# Redesigning an antibody against a DUF6572 protein

The target was a DUF6572 domain-containing protein from Motilimonas.

Target sequence: MSIEQIDQIDLISIDQANETLVLTILDTLPWDDEDVHLFALQCKINKYLDFIKTGEVYQAEPEAQGMRMAIELICKYRPHQAATEFLAKVETMLYDDTRVKFNYGPNLSTGYLDADS

Starting antibody Fv, with each chain numbered sequentially: VH: EVQLQESGPSLVKPSQTLSLTCSVTGDSLTRGQWSWIRKFPGNKLEYMGYINLLGDTYYHPSLKSRISITRDTSKNQYYLQLNSVTTEDTATYYCARIPLDYWGQGTSVTVSS VL: DIVLTQSPATLSVTPGDSVSLSCRASQSVSNYLHWYQQKSHESPRLLIKYASTLESGIPSRFSGSGSGTDFTLSINSVETEDFGMYFCQQLYSPSLTFGGGTKLEIK

Structure prediction before any mutation:
């Protein structure tokens, strides 16, 4: 699943070393239509926050009880400046308001890909 | 269970500013995208704009010169201001959370002299 | 703006009939299309999200299909409580738009 399925959680994993449940967004979209892309991303992030708030996360992963929560955004393509500014604000806001850690980056195996292909 | 409730005047005179309040319970304004929608006589729905989790706003282009959406996170309320109203702004106004899964009950506003 | 064109404007049916409502977008909206029901003096009720996903609490006689520009809402065996207005709405663009609606009325 990916960001294009806005109402789904793409990946759930546990980082045992840090006692953290990680909810991953798989962002497969290019940044050529930033307004559309950022709107989809805002909706996807809100779905993930609802998943945590309603406790659905503990139904899906009972081992997460008592763990820290993180959202990880894995981008296929490198975000442009407007997107990186938005993501930086999201990181600060989420941690300050909910203690949910947020970060983003490429798939570690492939790095960022070129949007031209 | 997110709940939204509109409040404000039911009658506004032409050329004045329409001011509405949406009170939100069961969710925080910093955890969503919060919108205003209106329904005209004749059942036409018009999306007006939203304020996102960061406080940034997006407005329908036809309203961009007249509309303002703001929030007060400490009261968990967000607001609509629509300047220079005419009788064509007569509608039922709704607040709703994007992706429009939660709606307020709506408040009827008539613009008339 | 992305224009959503709903057809027919009015659909007159007898309870028990099965019906299909059309929504066409002026450009692709992927699967980012929702369907709403609105009865007189009520707020809109979300029926179908993201073209085909049934919202929790909505009867299984409702279904949605399509992607891109052509979308369909189907009601299998219309019940008396189903009469009212139906709207499609796109969430592809941050300038969200609604279709003009289809009125489902008793024949």
């Amino acid at each position: 699943m990916s960001i294009e399925q806005i109402d789904q959680i793409d990946l759930i994993s546990i980082d045992q070393a840090n006692e953290t449940l990680v909810l991953t967004i798989l962002d497969t979209l290019p940044w050529d239509d930033e307004d559309v892309h950022l709107f989809a991303l805002q909706c996807k992030i809100n779905k993930y926050l609802d998943f945590i708030k309603t406790g659905e996360v503990y139904q899906a992963e009972p081992e997460a009880q008592g763990m820290r929560m993180a959202i990880e955004l894995i981008c296929k393509y490198r975000p442009h400046q407007a997107a990186t500014e938005f993501l930086a604000k999201v990181e600060t806001m989420l941690y300050d308001d909910t203690r949910v850690k947020f970060n983003y980056g490429p798939n570690l195996s492939t790095g960022y890909l070129d949007a031209d292909s | 269970e997110v709940q939204l409730q509109e409040s404000g005047p039911s009658l506004v005179k032409p050329s004045q500013t329409l001011s509405l309040t949406c009170s939100v319970t069961g969710d925080s304004l910093t955890r969503g995208q919060w919108s205003w929608i209106r329904k005209f006589p004749g059942n036409k729905l018009e999306y007006m704009g939203y304020i996102n989790l960061l406080g940034d706003t997006y407005y329908h282009p036809s309203l961009k010169s007249r509309i303002s959406i703001t929030r007060d996170t400490s009261k968990n309320q967000y607001y609509l201001q629509l300047n220079s109203v005419t009788t064509e702004d007569t509608a039922t106004y709704y607040c709703a959370r994007i992706p429009l899964d939660y709606w307020g009950q709506g408040t009827s506003v008539t613009v008339s002299s | 703006d992305i224009v959503l064109t709903q057809s027919p404007a009015t659909l007159s049916v007898t309870p028990g009939d099965s019906v299909s409502l059309s929504c066409r977008a002026s450009q692709s909206v992927s699967n980012y299309l929702h369907w709403y029901q609105q009865k007189s003096h009520e707020s809109p009720r979300l029926l179908i999200k993201y073209a085909s996903t049934l919202e929790s609490g909505i009867p299984s006689r409702f279904s949605g299909s399509g992607s891109g520009t052509d979308f369909t809402l189907s009601i299998n065996s219309v019940e008396t409580e189903d009469f009212g207005m139906y709207f499609c709405q796109q969430l592809y663009s941050p300038s969200l738009t609604f279709g003009g609606g289809t009125k489902l009325e008793i024949k």

All structures and changes in binding described here were predicted, not measured.

## Candidate 1

Heavy-chain p.Arg31Lys and p.Ile98Ala replaced an arginine lying against target Leu49, Lys53 and Thr98, and a CDR-H3 isoleucine resting on target Phe39. These substitutions were predicted to weaken binding greatly, so the starting design remained the baseline.

No reliable bound arrangement emerged, leaving no contacts to interpret. Alanine may have been too small to cover Phe39.

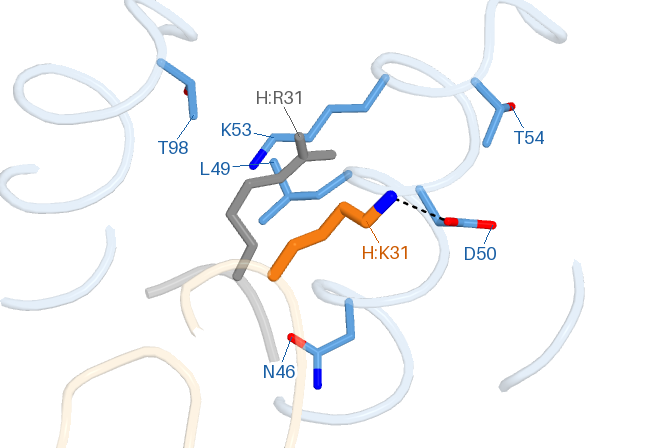
Heavy-chain p.Arg31Lys, with the old side chain gray, the new one orange and target residues, including Leu49, Lys53 and Thr98, blue. The close-ups each come from a single predicted structure, whose polar contacts are dashed; the text counts only contacts that most of the models share.

## Candidate 2

Heavy-chain p.Asp56Glu lengthened a CDR-H2 residue with no consistent partner, while light-chain p.Tyr32Lys replaced a CDR-L1 ring touching target Ile6. For this pair, predicted binding was higher, and it became the baseline.

Glu56 formed a salt bridge with target Lys89. Lys32 kept the Ile6 contact and engaged target Glu4 through a salt bridge and a hydrogen bond to its backbone. Reaching opposite charges probably helped, though neither substitution was tested alone.

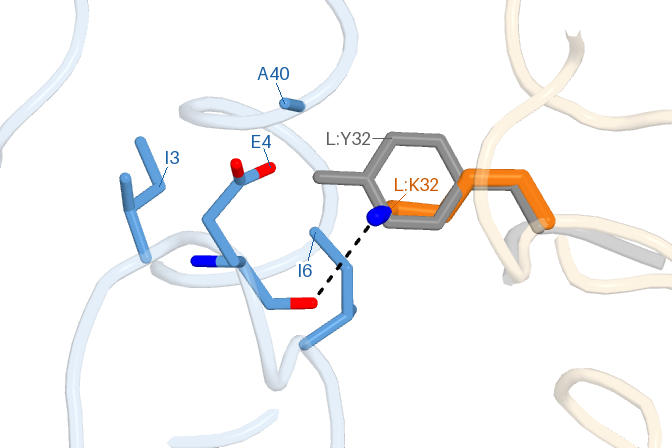
Light-chain p.Tyr32Lys near target Glu4 and Ile6.

## Candidate 3

Heavy-chain p.Gln33Asn shortened a CDR-H1 residue that touched target Gln42 and hydrogen-bonded to Asn46. Light-chain p.Ser93Thr changed one that grazed target Val36 and Phe39. With both adopted, the target was expected to be held more tightly, and both were carried forward.

Asn33 still bonded to Asn46, which now also bonded to the heavy-chain Gly32 backbone. Thr93 stayed peripheral. The shorter amide may have let CDR-H1 settle closer to the target helix.

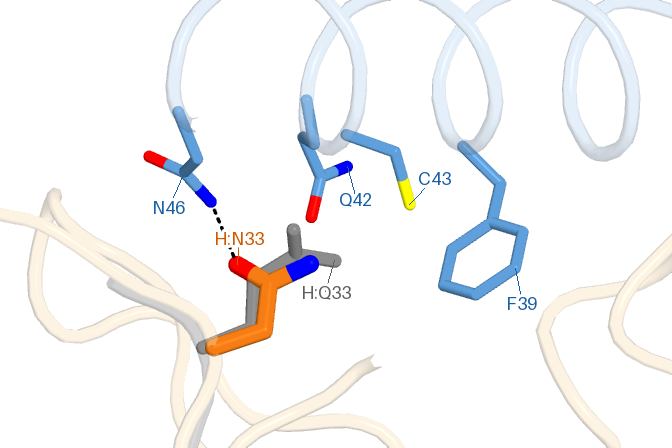
Heavy-chain p.Gln33Asn near target Gln42 and Asn46.

## Candidate 4

Heavy-chain p.Leu54Val and p.Tyr58His both altered CDR-H2. The leucine had sat against target Phe86, Lys89, Val90 and Met93, and the tyrosine had hydrogen-bonded to target Gln42. Modelling suggested that the pair might make the antibody a stronger binder, and it joined the baseline.

Val54 kept the same partners, while His58 made no lasting contact. These contacts did not explain the gain.

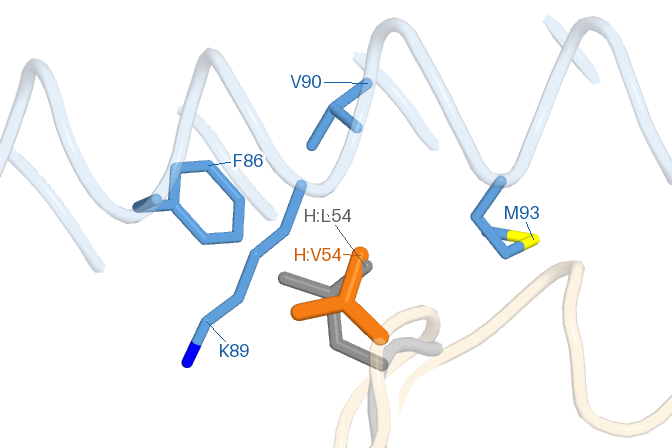
Heavy-chain p.Leu54Val near target Phe86, Lys89, Val90 and Met93.

## Candidate 5

Heavy-chain p.Asn33Gly removed an amide that by now bonded to both target Gln42 and Asn46. Light-chain p.Tyr92Lys replaced a CDR-L3 ring on target Val36. Together they sharply weakened predicted binding and were dropped.

Gly33 had no stable contact, the neighbouring Gly32 lost its backbone bond, and Lys92 only brushed Val36. Losing both polar and hydrophobic contacts was the likely cost.

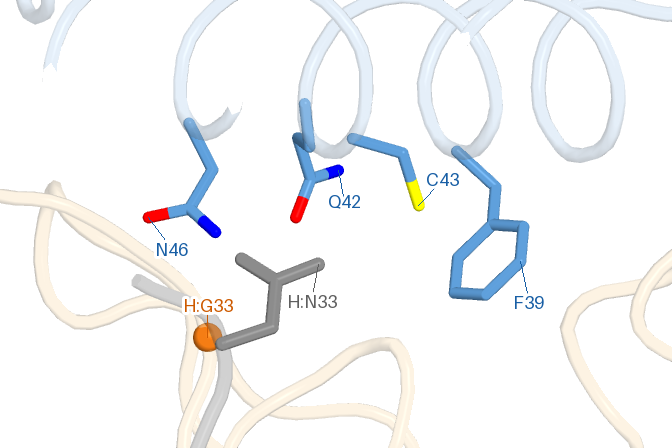
Heavy-chain p.Asn33Gly near target Gln42 and Asn46.

## Candidate 6

Light-chain p.Tyr50Thr and p.Leu91Val shrank a CDR-L2 tyrosine covering target Ile6 and Asp7, and a leucine skimming target Phe39. For these substitutions, computed binding was lower, and the baseline stood.

Val91 remained marginal, while Thr50 lost steady contact, probably because it was too short to reach the target loop.

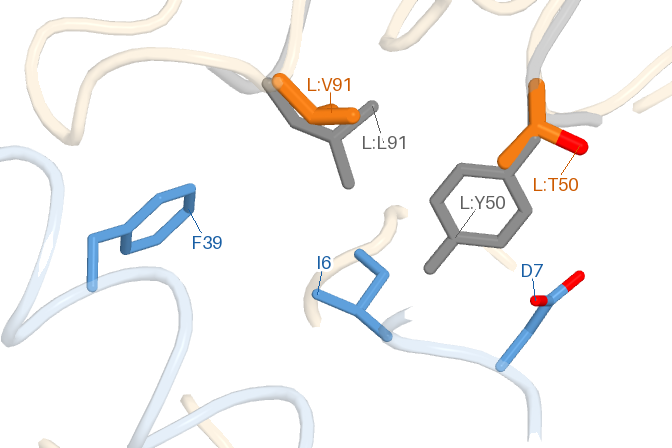
Light-chain p.Tyr50Thr and p.Leu91Val with target Ile6, Asp7 and Phe39.

## Candidate 7

Light-chain p.Tyr92Thr and p.Pro94Arg changed CDR-L3, where the tyrosine met target Val36 and the proline met target Asp35 and Phe39. Had they been adopted, the predicted hold on the target would have been far weaker.

Arg94 added a salt bridge and a backbone hydrogen bond with Asp35, but Thr92 made only glancing contacts. The new bonds apparently could not replace the tyrosine's packing or the proline's rigidity.

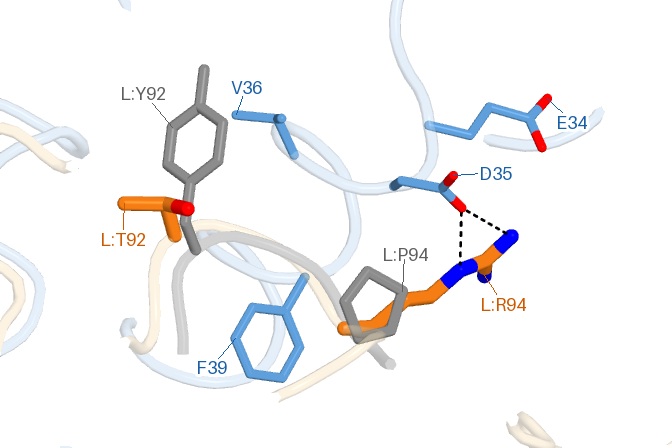
Light-chain p.Pro94Arg and p.Tyr92Thr with target Asp35, Val36 and Phe39.

## Candidate 8

Heavy-chain p.Leu53Phe enlarged a CDR-H2 residue touching target Phe86 and Met93, and light-chain p.Tyr50Gln replaced the ring on target Ile6 and Asp7. The pair was predicted to render the antibody a much poorer binder than the baseline and was set aside.

Phe53 met target Ile45, Phe86 and Val90, while Gln50 touched Ile6 and hydrogen-bonded to Asp7. However, heavy-chain Asn33 lost its bonds to target Gln42 and Asn46. That disruption or the missing tyrosine ring could have been responsible.

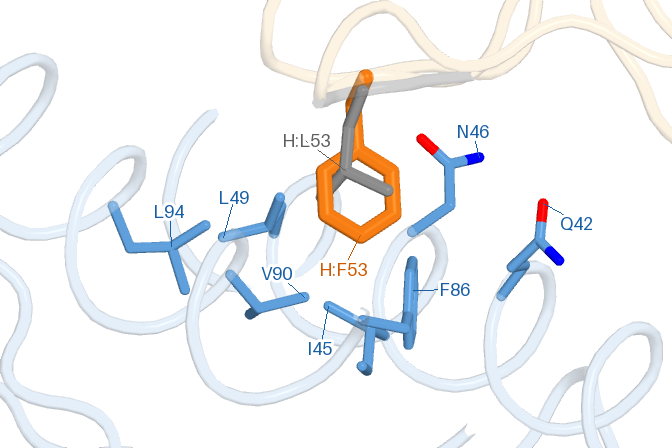
Heavy-chain p.Leu53Phe near target Ile45, Phe86 and Val90.

## Candidate 9

Heavy-chain p.Val54Ile added bulk against target Phe86, Lys89, Val90 and Met93, as light-chain p.Tyr50Trp did against target Ile6 and Asp7. These substitutions weakened modelled binding and were not kept.

Both positions retained their partners, but CDR-H1 lost contacts with target Asn46, Leu49 and Lys53. The larger side chains may have shifted how the antibody sat.

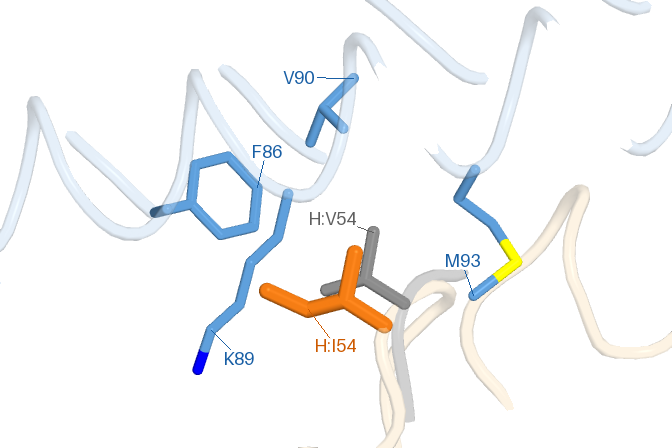
Heavy-chain p.Val54Ile near target Phe86, Lys89, Val90 and Met93.

## Candidate 10

Heavy-chain p.Asn33Thr replaced the amide bonded to target Gln42 and Asn46, and heavy-chain p.Asn52Arg replaced another resting against Gln42. For this combination, predicted binding was much lower, leaving the baseline unchanged.

Thr33 kept the hydrogen bonds, and Arg52 also bonded to Gln42. Yet heavy-chain Gly32 and Tyr50 lost their bonds to Asn46 and Gln42, respectively, suggesting that branching or bulk had crowded this polar network.

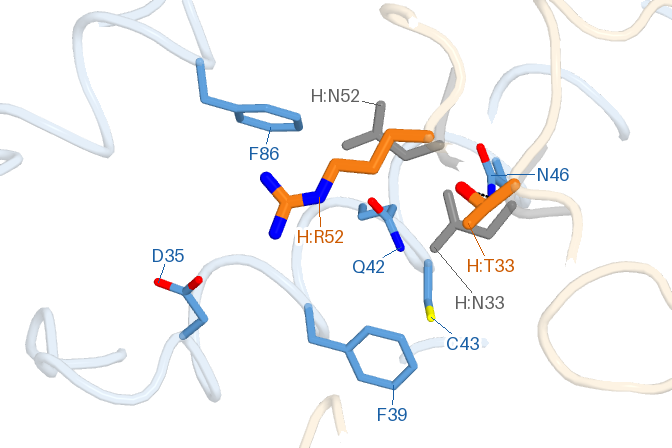
Heavy-chain p.Asn33Thr and p.Asn52Arg with target Phe39, Gln42 and Asn46.

## Candidate 11

Heavy-chain p.Arg97Tyr replaced the CDR-H3 arginine salt-bridged to target Asp50, and light-chain p.Tyr50Val replaced the ring over target Ile6 and Asp7. With these in place, the target was expected to be held much more weakly, so neither was retained.

Tyr97 offered Asp50 a hydrogen bond but no opposite charge, and Val50 reached only Ile6. Both losses plausibly mattered, as did the broken bond between heavy-chain Asn33 and target Asn46.

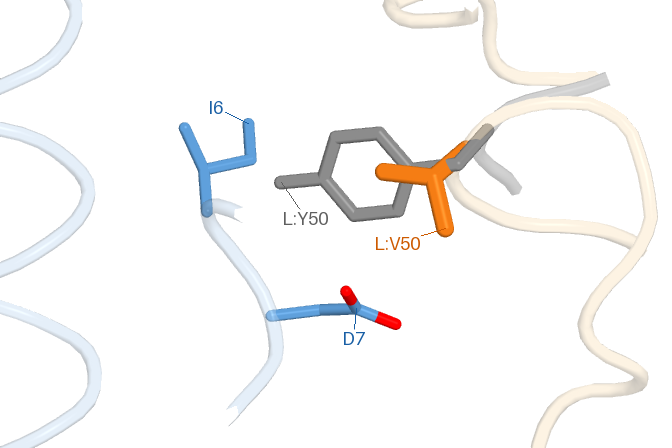
Light-chain p.Tyr50Val near target Ile6 and Asp7.

## Candidate 12

Heavy-chain p.Gly32Phe and p.Leu53Phe replaced a glycine whose backbone bonded to target Asn46 and a leucine touching target Phe86 and Met93. The pair left the antibody about equally potent in predicted binding, and the baseline stayed.

Phe32 kept the backbone bond and lay against target Asn46 and Asp50. Phe53 spread across target Gln42, Ile45, Asn46, Phe86, Val90 and Leu94. The contacts did not explain why this broader packing brought no gain.

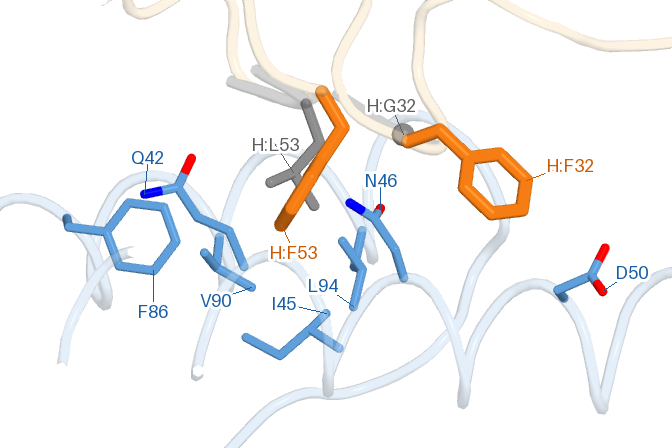
Heavy-chain p.Leu53Phe and p.Gly32Phe with target Ile45, Asn46, Asp50 and Phe86.

## Candidate 13

Heavy-chain p.Leu53Phe again replaced the leucine on target Phe86 and Met93. Light-chain p.Lys32Asn shortened the lysine that touched target Ile6 and bonded to the Glu4 backbone. Together they reduced computed binding and were discarded.

Phe53 met target Ile45, Phe86, Val90 and Leu94, but Asn32 scarcely reached Ile6. Heavy-chain Gly32 and Asn33 also lost bonds to target Asn46 and Gln42, respectively. The decline could have come from either region.

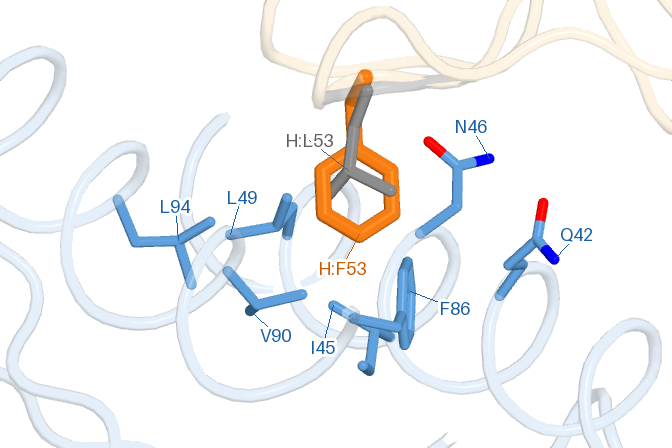
Heavy-chain p.Leu53Phe near target Ile45, Phe86, Val90 and Leu94.

## Candidate 14

Heavy-chain p.Arg31Ser replaced the arginine against target Leu49 and Lys53, and light-chain p.Lys32Leu replaced the lysine at target Glu4 and Ile6. For this pair, predicted binding was roughly steady, and the baseline was retained.

Ser31 kept both partners and hydrogen-bonded to Lys53. Leu32 gave up Glu4 but still covered Ile6. Preserved packing may have made the exchange tolerable, or opposing effects may have cancelled.

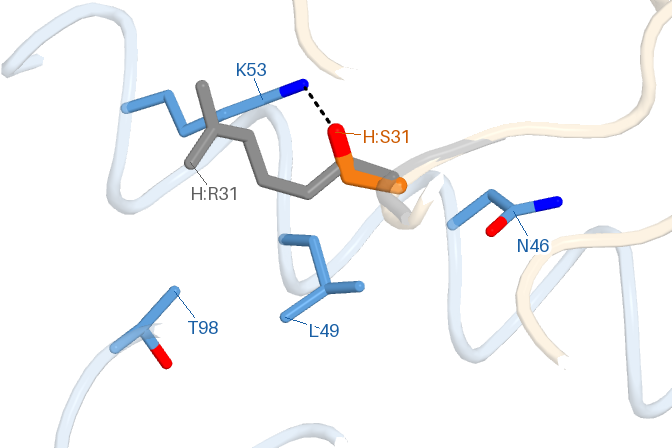
Heavy-chain p.Arg31Ser near target Leu49 and Lys53.

## Candidate 15

Light-chain p.Lys32Val and p.Tyr50His changed the lysine at target Glu4 and Ile6 and the tyrosine at target Ile6 and Asp7. Adopting them was predicted to loosen the hold on the target considerably, so they were left out.

His50 kept its partners, but Val32 had no persistent contact, and light-chain Lys49 lost its salt bridge to Asp7. A poorer grip on this target loop was the likely cause.

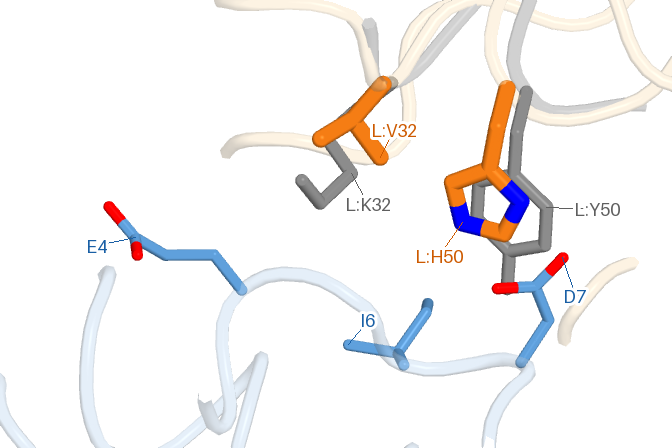
Light-chain p.Tyr50His and p.Lys32Val with target Glu4, Ile6 and Asp7.

## Candidate 16

Heavy-chain p.Asn33Tyr replaced the amide bonded to target Gln42 and Asn46, and light-chain p.Leu91Phe enlarged a residue at the edge of target Phe39. Modelling suggested that they would render the antibody a far weaker binder, and the baseline held.

Tyr33 lay against target Phe39, Gln42 and Cys43 and bonded to the Cys43 backbone. Phe91 reached target Ile6 and Phe39. Heavy-chain Gly32 and Tyr50 lost their hydrogen bonds, so the added packing probably came at the polar network's expense.

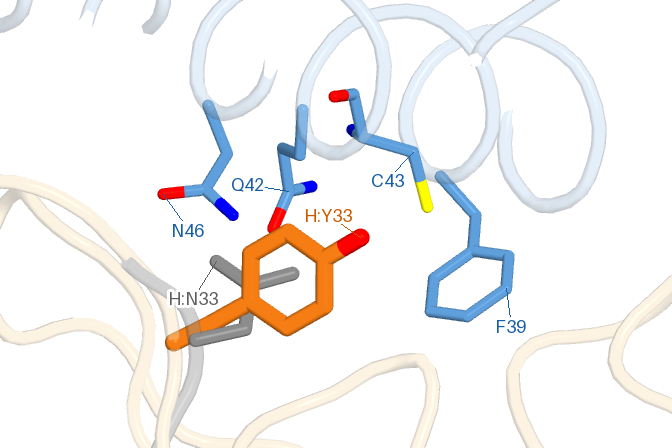
Heavy-chain p.Asn33Tyr near target Phe39, Gln42, Cys43 and Asn46.

## What the predictions favored

Candidate 4 was the best design, with far stronger predicted binding than the start and a confidently modelled interface. It carried heavy-chain p.Gln33Asn, p.Leu54Val, p.Asp56Glu and p.Tyr58His, plus light-chain p.Tyr32Lys and p.Ser93Thr.

Final sequences: VH: EVQLQESGPSLVKPSQTLSLTCSVTGDSLTRGNWSWIRKFPGNKLEYMGYINLVGETHYHPSLKSRISITRDTSKNQYYLQLNSVTTEDTATYYCARIPLDYWGQGTSVTVSS VL: DIVLTQSPATLSVTPGDSVSLSCRASQSVSNKLHWYQQKSHESPRLLIKYASTLESGIPSRFSGSGSGTDFTLSINSVETEDFGMYFCQQLYTPSLTFGGGTKLEIK

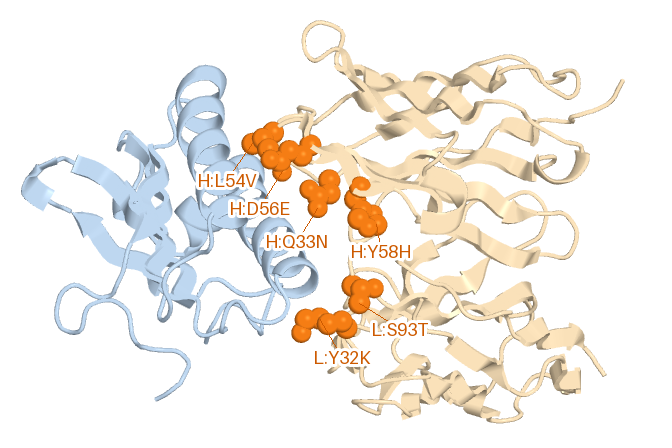
The final complex, with the target pale blue, the antibody pale orange and the side chains that differed from the start as orange spheres.

Because substitutions came in pairs, preferences at single positions remained inferences. At target Gln42 and Asn46, the predictions favored a compact hydrogen-bonding network built from heavy-chain Asn33, Tyr50 and the backbone of residue 32.

Around it, they favored hydrophobic contacts. Heavy-chain Ile98 and light-chain Pro94 and Leu96 covered target Phe39, and light-chain Tyr92 covered target Val36. Modest aliphatic side chains at heavy-chain 53 and 54 suited the patch around target Phe86 and Met93.

The target's Glu4 to Asp7 loop was best served by light-chain Tyr50 and a side chain at light-chain 32 long enough to reach Ile6. Complementary charges completed the interface: heavy-chain Asp27, Glu56 and Arg97 faced target Lys53, Lys89 and Asp50, respectively, and light-chain Lys49 faced target Asp7.

The predictions argued against replacing heavy-chain Asn33 or light-chain Tyr50 or Tyr92, and against adding bulk or charge at the expense of existing hydrogen bonds and packing.